The target is the PTS lactose/cellobiose transporter subunit IIA from Erysipelotrichaceae.

Target sequence: MAKISTDSISELTALLHKARQLCLASIDASLSGQYQKAQHLLDDGMRQFVQAHRIHAAMLASEDQDVDFAVVHAEDLLMSAELFTVMAARFIKAAEKGKVSM

Starting minibinder: MEEFREEIDVMKLFLKASGIKDKELIKKIKKLEKALKKVEEKGGFKSLEEYINFRKSFYKNIGNSAKILFKLLD

Structure prediction before any mutation:
């Protein structure tokens, strides 16, 4: 029995917002010189992102999905969260090498 | 629409924090900001198709800008 797609969209969206916020917190930690904390925050953000990606893949496999703005917006959040994970990772490396500072 | 603005803001933060003054990279980011501002000034996207086309172009260009940024850090 399939769950209501609205519940899946809500879970996907919440995970992506959390992933983005964890990546932003990672960037802040990097700029404060807290590199271990920054890496832990990034790892957490990546776990949220991976779970969101799994939910999205399950949704694409379902023929019951209607394409509407909520689905398209969730896909936009997926791309946004991916960018933030990449940027946060590069922030940590650059900050450790002294190439970025406040 | 807030998501696109945040992505531009993160790129600008990276530029500021790194001190990179590359004219090509700065121009690319300003172009993205101008494109988003035009959509904001007309009250947002007028169709799902317009949104999809804009996001494809936006993420391609911001990804290319990030590649330039990372190359300059190396």
């Amino acid at each position: 029995m399939a769950k209501i797609s609205t519940d899946s969209i809500s879970e996907l969206t919440a995970l992506l917002h959390k992933a983005r916020q964890l990546c932003l917190a990672s960037i802040d930690a990097s700029l404060s010189g807290q590199y271990q904390k920054a890496q832990h925050l990034l790892d957490d953000g990546m776990r949220q992102f991976v779970q969101a990606h799994r939910i999205h893949a399950a949704m694409l496999a379902s023929e019951d999905q209607d394409v509407d703005f909520a689905v398209v917006h969730a896909e936009d959040l997926l791309m946004s969260a991916e960018l933030f994970t990449v940027m946060a990772a590069r922030f940590i490396k650059a900050a450790e090498k002294g190439k970025v500072s406040m | 629409m807030e998501e696109f603005r945040e992505e531009i803001d993160v790129m600008k933060l990276f530029l500021k924090a790194s001190g990179i003054k590359d004219k090509e990279l700065i121009k690319k980011i300003k172009k993205l900001e101008k494109a988003l501002k035009k959509v904001e000034e007309k009250g947002g996207f007028k169709s799902l198709e317009e949104y999809i086309n804009f996001r494809k172009s936006f993420y391609k260009n911001i990804g290319n800008s990030a590649k330039i940024l990372f190359k300059l850090l190396d």

All structures and outcomes here are computed predictions, and none has been tested experimentally.

## Round 1: L13F

L13, on the binder's first helix, rests against target L31 and F91. With L13F, the design is predicted to bind much more weakly. No reliable complex emerges, so poor accommodation of the larger ring is only a guess. The starting design remains the current lead.

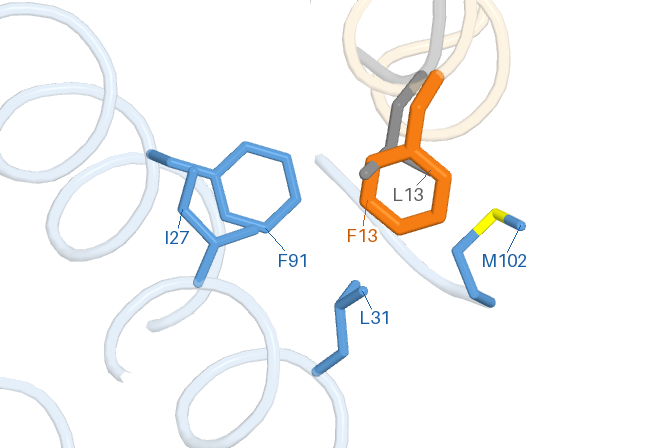
L13F beside target I27, L31, F91 and M102, with the old side chain gray, the new one orange and target residues blue. Dashes in these pictures mark polar contacts in a single prediction; the text goes by what most predictions agree on, which may be fewer bonds.

## Round 2: E7I+A17E+Y59N+A66M

Binder E7 contacts target S80, L83 and F84, while A17 meets V100 and S101. On the binder's third helix, Y59 lies against target D76, M79 and S80, and A66 grazes M87.

The variant is predicted to bind more weakly and is dropped. I7 and M66 pack around target L83 and M87, and E17 adds L31, but N59 only brushes M79. Losing the tyrosine's packing and hydrogen bond may outweigh the gains.

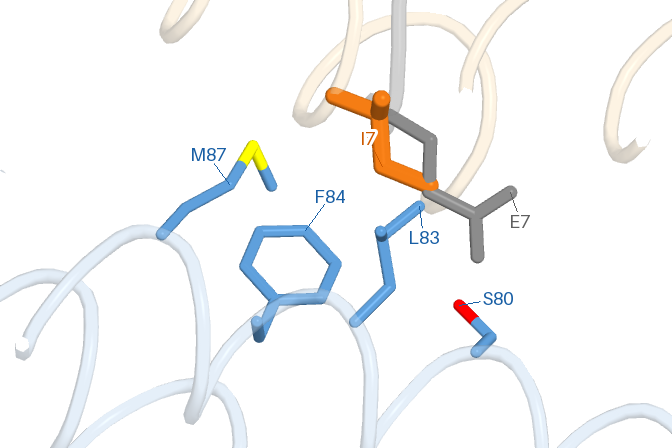
E7I with target S80, L83, F84 and M87.

## Round 3: F14Y

Binder F14 sits among target M87, R90, F91, A94 and V100. The tyrosine version is predicted to bind more weakly, so F14 stays. Y14 hydrogen-bonds to the target backbone but no longer packs against R90 or A94, suggesting that a hydroxyl suits this largely nonpolar site poorly.

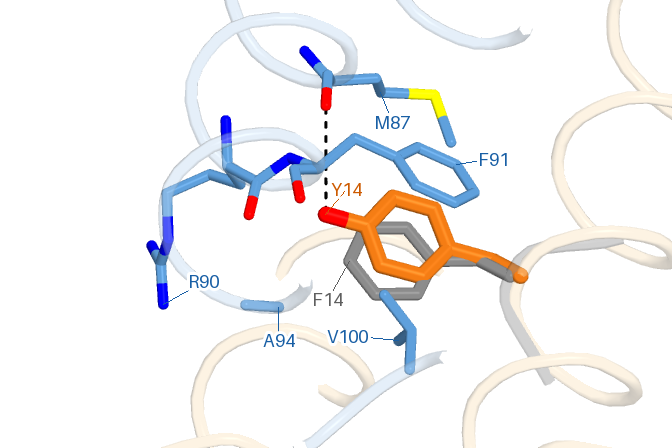
F14Y among target M87, R90, F91, A94 and V100.

## Round 4: F14H+S18A+L48T+Y59F

Binder F14 occupies the site around target F91, S18 grazes K99 and V100, L48 touches F69 and V72, and Y59 hydrogen-bonds to the backbone of D76. This combination is predicted to bind much more weakly and is discarded. It yields no trustworthy arrangement, so contacts cannot identify the cause.

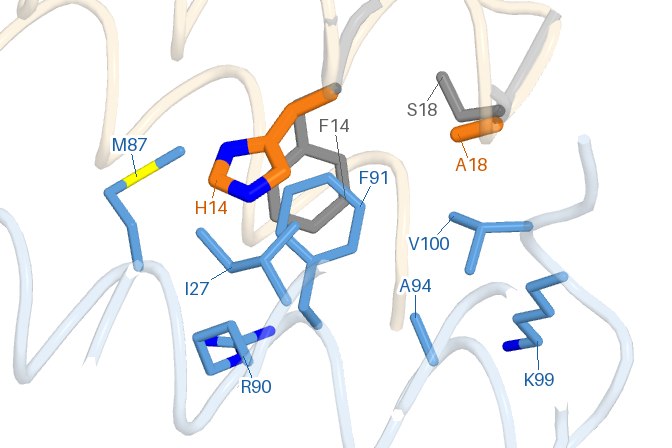
F14H+S18A, laid onto the earlier design's pose, near target M87, F91, K99 and V100.

## Round 5: L13M

L13M puts a more flexible chain where binder L13 meets target L31 and F91. The design is predicted to bind more weakly, and leucine is retained. M13 touches the same partners, leaving the loss unexplained.

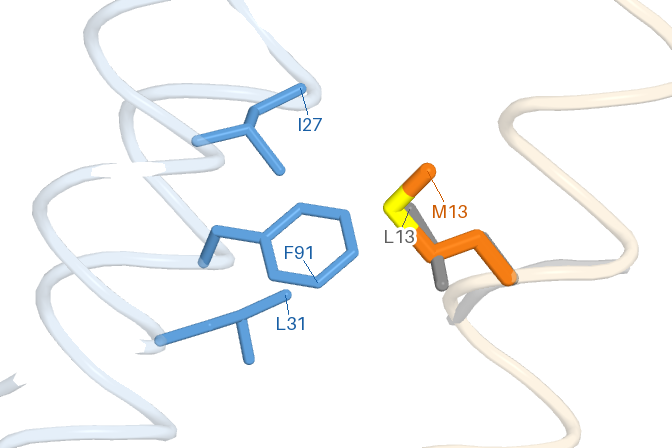
L13M with target I27, L31 and F91.

## Round 6: E6D+E7M

Binder E6 forms a salt bridge with target R20. Its neighbor E7 hydrogen-bonds to target S80 and lies against L83 and F84.

The pair is predicted to bind much more tightly and becomes the current lead. D6 keeps the salt bridge and adds packing with target L24 and F84, while M7 settles against L83, F84 and M87. Methionine plausibly avoids the cost of stripping water from a charge beside hydrophobic residues, although neither substitution is tested alone.

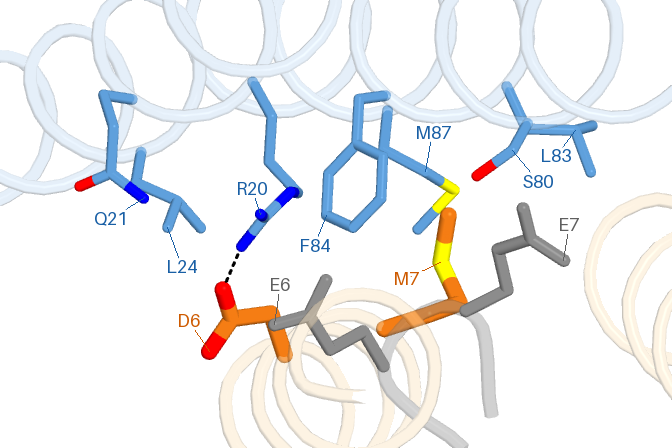
E6D+E7M with target R20, L24, S80, L83, F84 and M87.

## Round 7: L48I+F70L

Binder L48 touches target F69, and binder F70 covers V86, M87 and R90. Together the substitutions are predicted to make the design bind much more weakly, and the lead stands. I48 keeps F69, but L70 loses V86, and binder M7 and M11 both lose M87. Thinner packing around target M87 may be responsible.

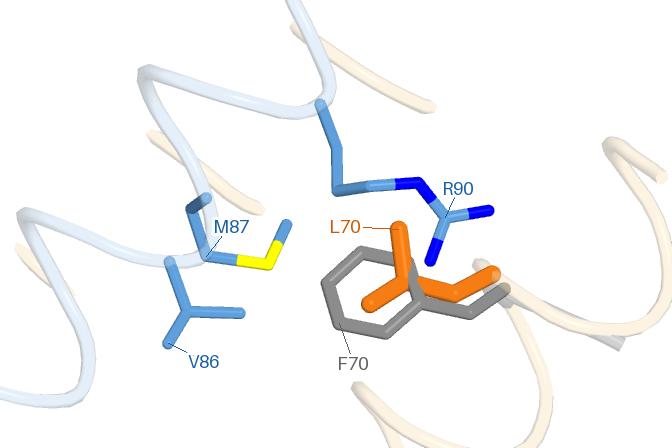
F70L beside target V86, M87 and R90.

## Round 8: M11I+L13F

Binder M11 contacts target M87, while L13 contacts L31 and F91. The variant is predicted to bind much more weakly and is set aside. The binder shifts, with I11 reaching target L83 as well as M87, and F13 touching only I27. Binder D6 and M7 both lose F84, which may be the price of that movement.

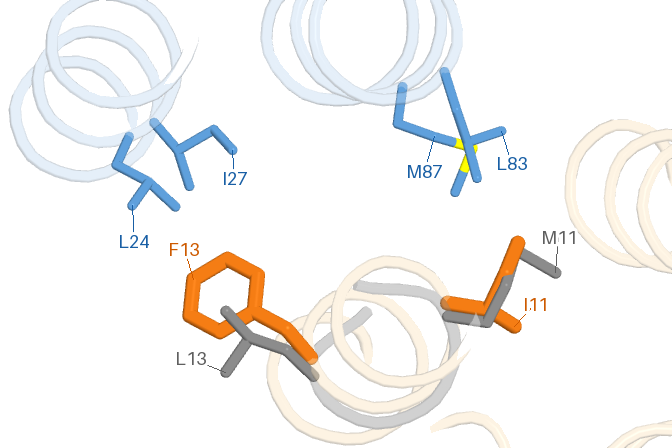
M11I+L13F near target L24, I27, L83 and M87, with the old binder laid onto the new pose.

## Round 9: L13F

L13F now comes alone on the current lead, again replacing the leucine against target L31 and F91. It too is predicted to bind much more weakly and is dropped. F13 trades those partners for I27, and binder M7 loses F84 and M87. In this background, the ring seems to disturb packing farther along the helix.

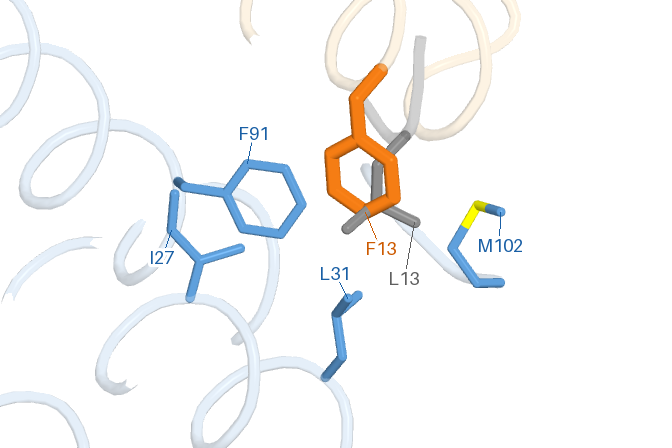
L13F with target I27, L31, F91 and M102.

## Round 10: E2H+M7R+A17F+L69F

Binder E2 pairs with target R20, M7 covers L83, F84 and M87, A17 meets V100 and S101, and L69 skims M87. Predicted to bind much more weakly, this variant goes no further. Its placement is too uncertain to interpret, though arginine's charge at the hydrophobic patch is one plausible liability.

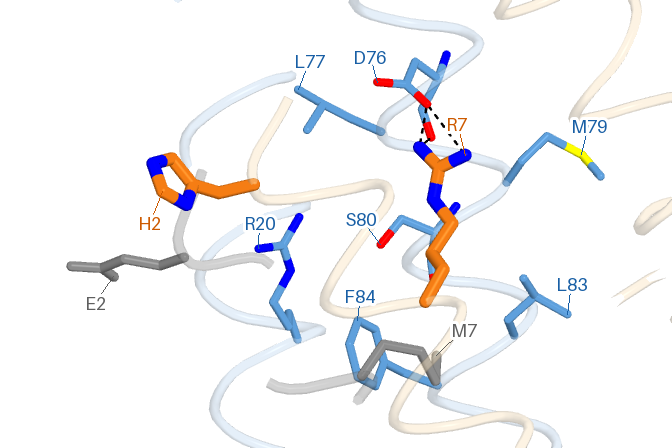
E2H+M7R with target R20, D76, S80, L83 and F84.

## Round 11: D6E+V10L+L13F+F70I

Binder D6 contacts target R20, L24 and F84; V10 touches I27 and M87; L13 meets L31 and F91; and F70 covers V86, M87 and R90.

Predicted binding is about unchanged, and the lead stays. E6 keeps the salt bridge, and I70 loses V86. L10 spans target L83, F84 and M87, while F13 reaches I27, F91 and M102. Something here offsets the cost of L13F. The likeliest candidate is L10, which covers the target residues that binder M7 gives up.

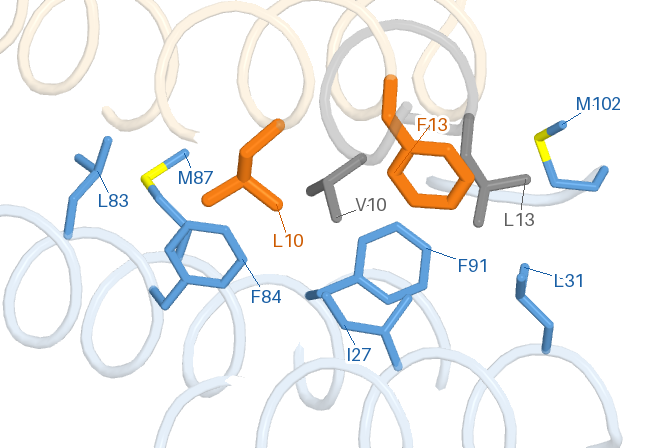
V10L+L13F with target I27, L83, F84, M87, F91 and M102.

## Round 12: V10F+L13I+A17M+Y51S

Binder V10 lies against target I27 and M87, L13 against L31 and F91, A17 against V100 and S101, and Y51 against H73.

The design is predicted to bind much more weakly and is rejected. In a shifted complex, F10 adds target L24 and F84, but I13 and S51 have no lasting partners. M17 moves to L31 and F91 and loses the backbone hydrogen bond to S101. The larger side chains may displace the first helix.

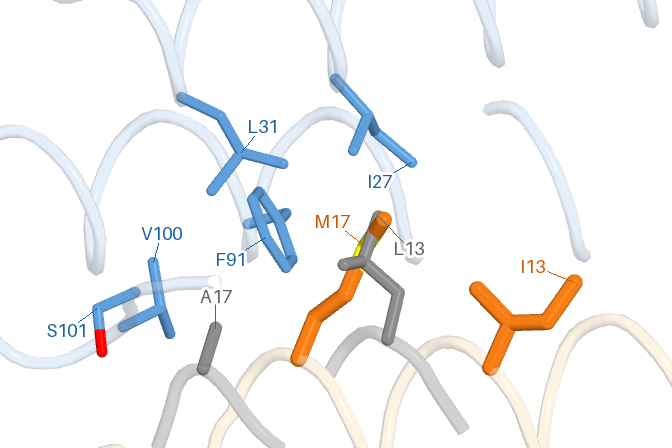
L13I+A17M near target I27, L31, F91, V100 and S101.

## Round 13: S18Y+Y51H

Binder S18 only skims target K99 and V100, and Y51 rests on H73. This pair is predicted to bind much more weakly and is not kept. Y18 packs broadly around target F91 and V100, and H51 hydrogen-bonds to D76. However, binder M7 loses M87 and V10 loses I27, so the new contacts may come at the expense of existing ones.

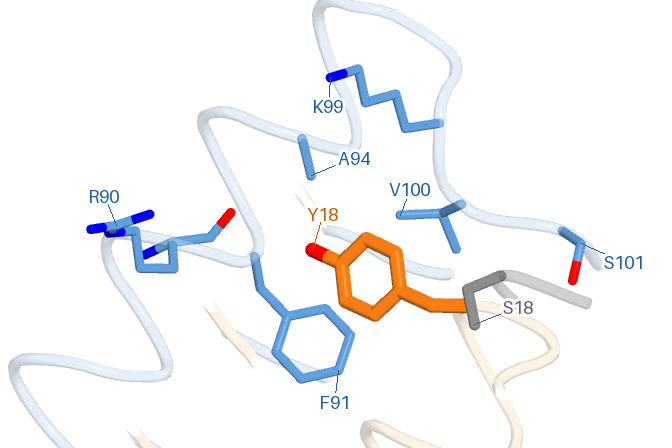
S18Y among target R90, F91, A94, K99 and V100.

## Round 14: E2D+E3R+F14L+D74N

Binder E2 and E3 contact target R20, F14 fills the site around M87 and F91, and D74 forms a salt bridge with R90.

The result is predicted to bind much more weakly, leaving the lead in place. D2 still pairs with R20 and R3 gains a salt bridge to target D76, but L14 retains only F91 and N74 loses R90. Either loss could contribute.

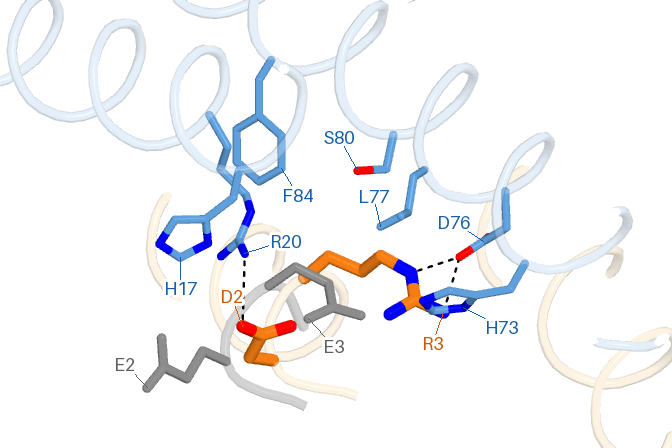
E2D+E3R with target R20, D76, L77 and S80.

## Round 15: M7Q+M11I+K46S+I52L

Binder M7 covers target L83, F84 and M87, M11 touches M87, I52 touches F69, and K46 has no regular partner. The variant is predicted to bind more weakly and is dropped. Q7 meets target S80 and L83, I11 makes only glancing contact, S46 stays unengaged and L52 moves to V72. Reduced hydrophobic coverage of M87 is a reasonable explanation.

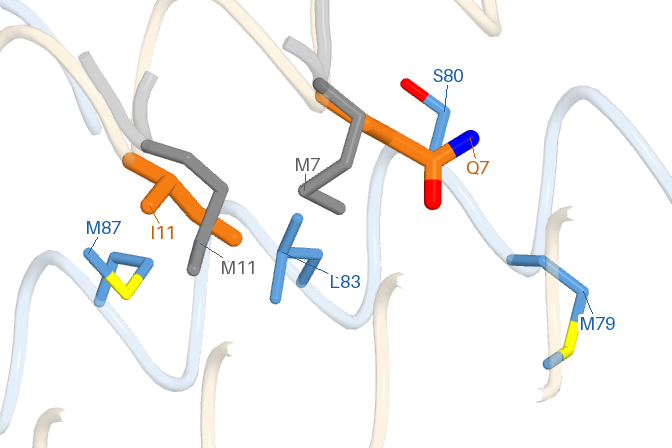
M7Q+M11I near target M79, S80, L83 and M87, with the old binder laid onto the new pose.

## Round 16: V10L+L13F+I52L+F70L

Binder V10 contacts target I27 and M87, L13 meets L31 and F91, I52 touches F69, and F70 covers V86, M87 and R90.

This combination is predicted to bind more tightly and becomes the current lead. As in round 11, L10 takes over target L83, F84 and M87, and F13 reaches I27, F91 and M102. L52 meets V72, while L70 keeps M87 and R90 and forms a backbone hydrogen bond to the latter.

Both variants that tolerate F13 contain L10, suggesting that these residues, one helical turn apart, work together. Both also change binder position 70, so the pairing remains an inference.

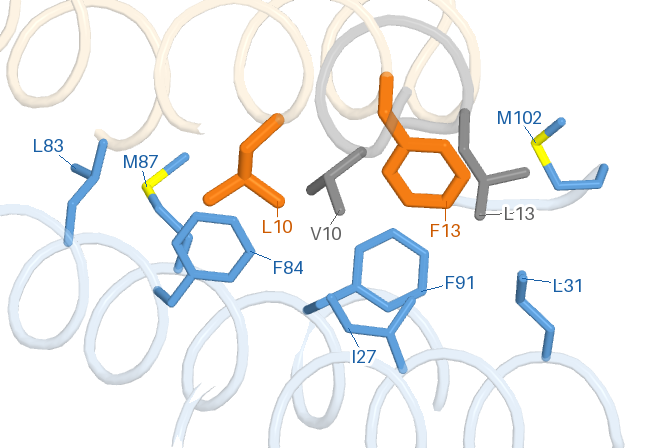
V10L+L13F against target I27, L83, F84, M87, F91 and M102.

## Round 17: I68L

Binder I68 has no persistent contact with the target. With I68L, the design is predicted to bind about as tightly as before, and the lead is unchanged. L68 also stays clear of the target, which probably explains the indifference.

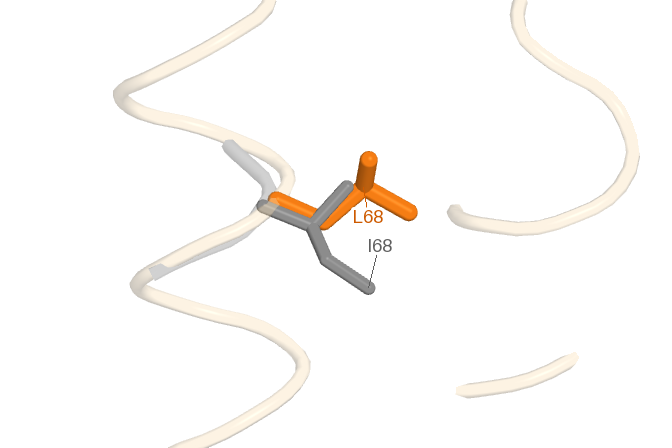
I68L, with no target residue close enough to draw.

## Round 18: A17Y

Binder A17 nestles against target F91 and V100, and its backbone hydrogen-bonds to that of S101. The tyrosine variant is predicted to bind much more weakly, so alanine stays. Y17 keeps that bond and reaches target L31 and M102, but loses V100, while binder F13 loses M102. The large ring may compete with its neighbor for space.

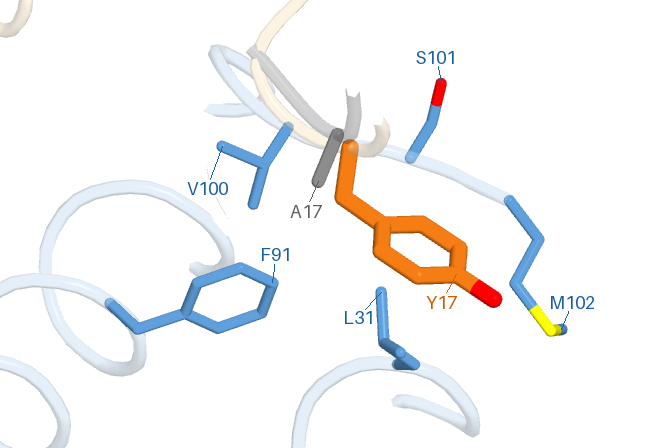
A17Y with target L31, F91, V100, S101 and M102.

## Round 19: Y51R

In the current lead, binder Y51 lies against target F69 and V72 and hydrogen-bonds to D76. The Y51R design is predicted to bind more tightly and takes the lead. R51 runs along target V72 and H73 and forms a salt bridge with D76. Arginine likely suits this spot because its long chain supplies packing while its positive tip complements the acid.

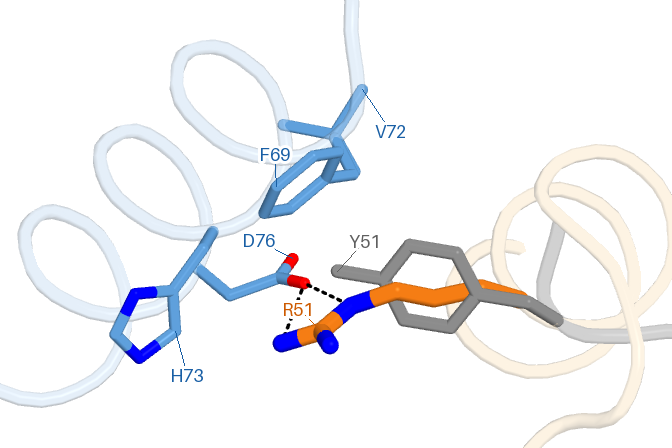
Y51R beside target F69, V72, H73 and D76.

## The final design

The best design carries E6D+E7M+V10L+L13F+Y51R+I52L+F70L. It is predicted to bind much more tightly than the starting design, with a confidently modelled interface.

Final sequence: MEEFRDMIDLMKFFLKASGIKDKELIKKIKKLEKALKKVEEKGGFKSLEERLNFRKSFYKNIGNSAKILLKLLD

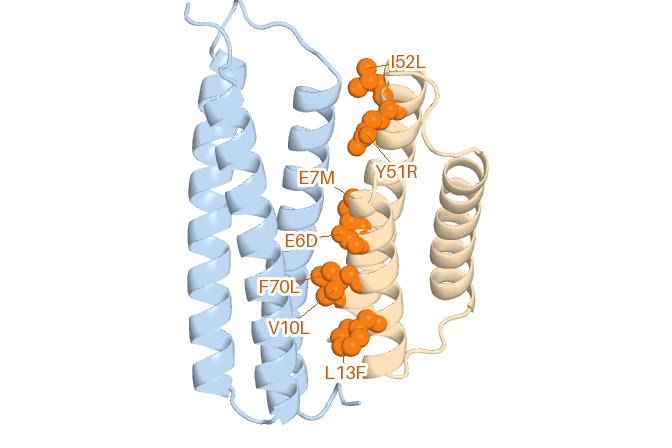
The final complex, with the target pale blue, the binder pale orange and side chains that differ from the start as orange spheres.

## What this target wants

The predictions favor a hydrophobic face on the binder's first helix. M7 and L10 together cover target L83, F84 and M87, while F13 and F14 meet target F91. Phenylalanine at binder position 13 is tolerated only in designs that also have L10 and an aliphatic residue at 70. A small alanine at 17 fits beside target V100 and S101.

Around that face, the favored design pairs opposite charges: binder D6 with target R20, R51 and R55 with the acidic patch at target E75 and D76, and binder D74 with target R90. The third helix adds packing through L48 and L52 near target V72, Y59 at D76 and M79, and L70 at M87.

The predictions argue against replacing binder F14 or enlarging A17. Less directly, because the evidence comes from combined substitutions, they disfavor polar residues at 7, a bulky residue at 18 and loss of Y59. Above all, they discourage adding contacts at the expense of packing around target F84, M87 and F91.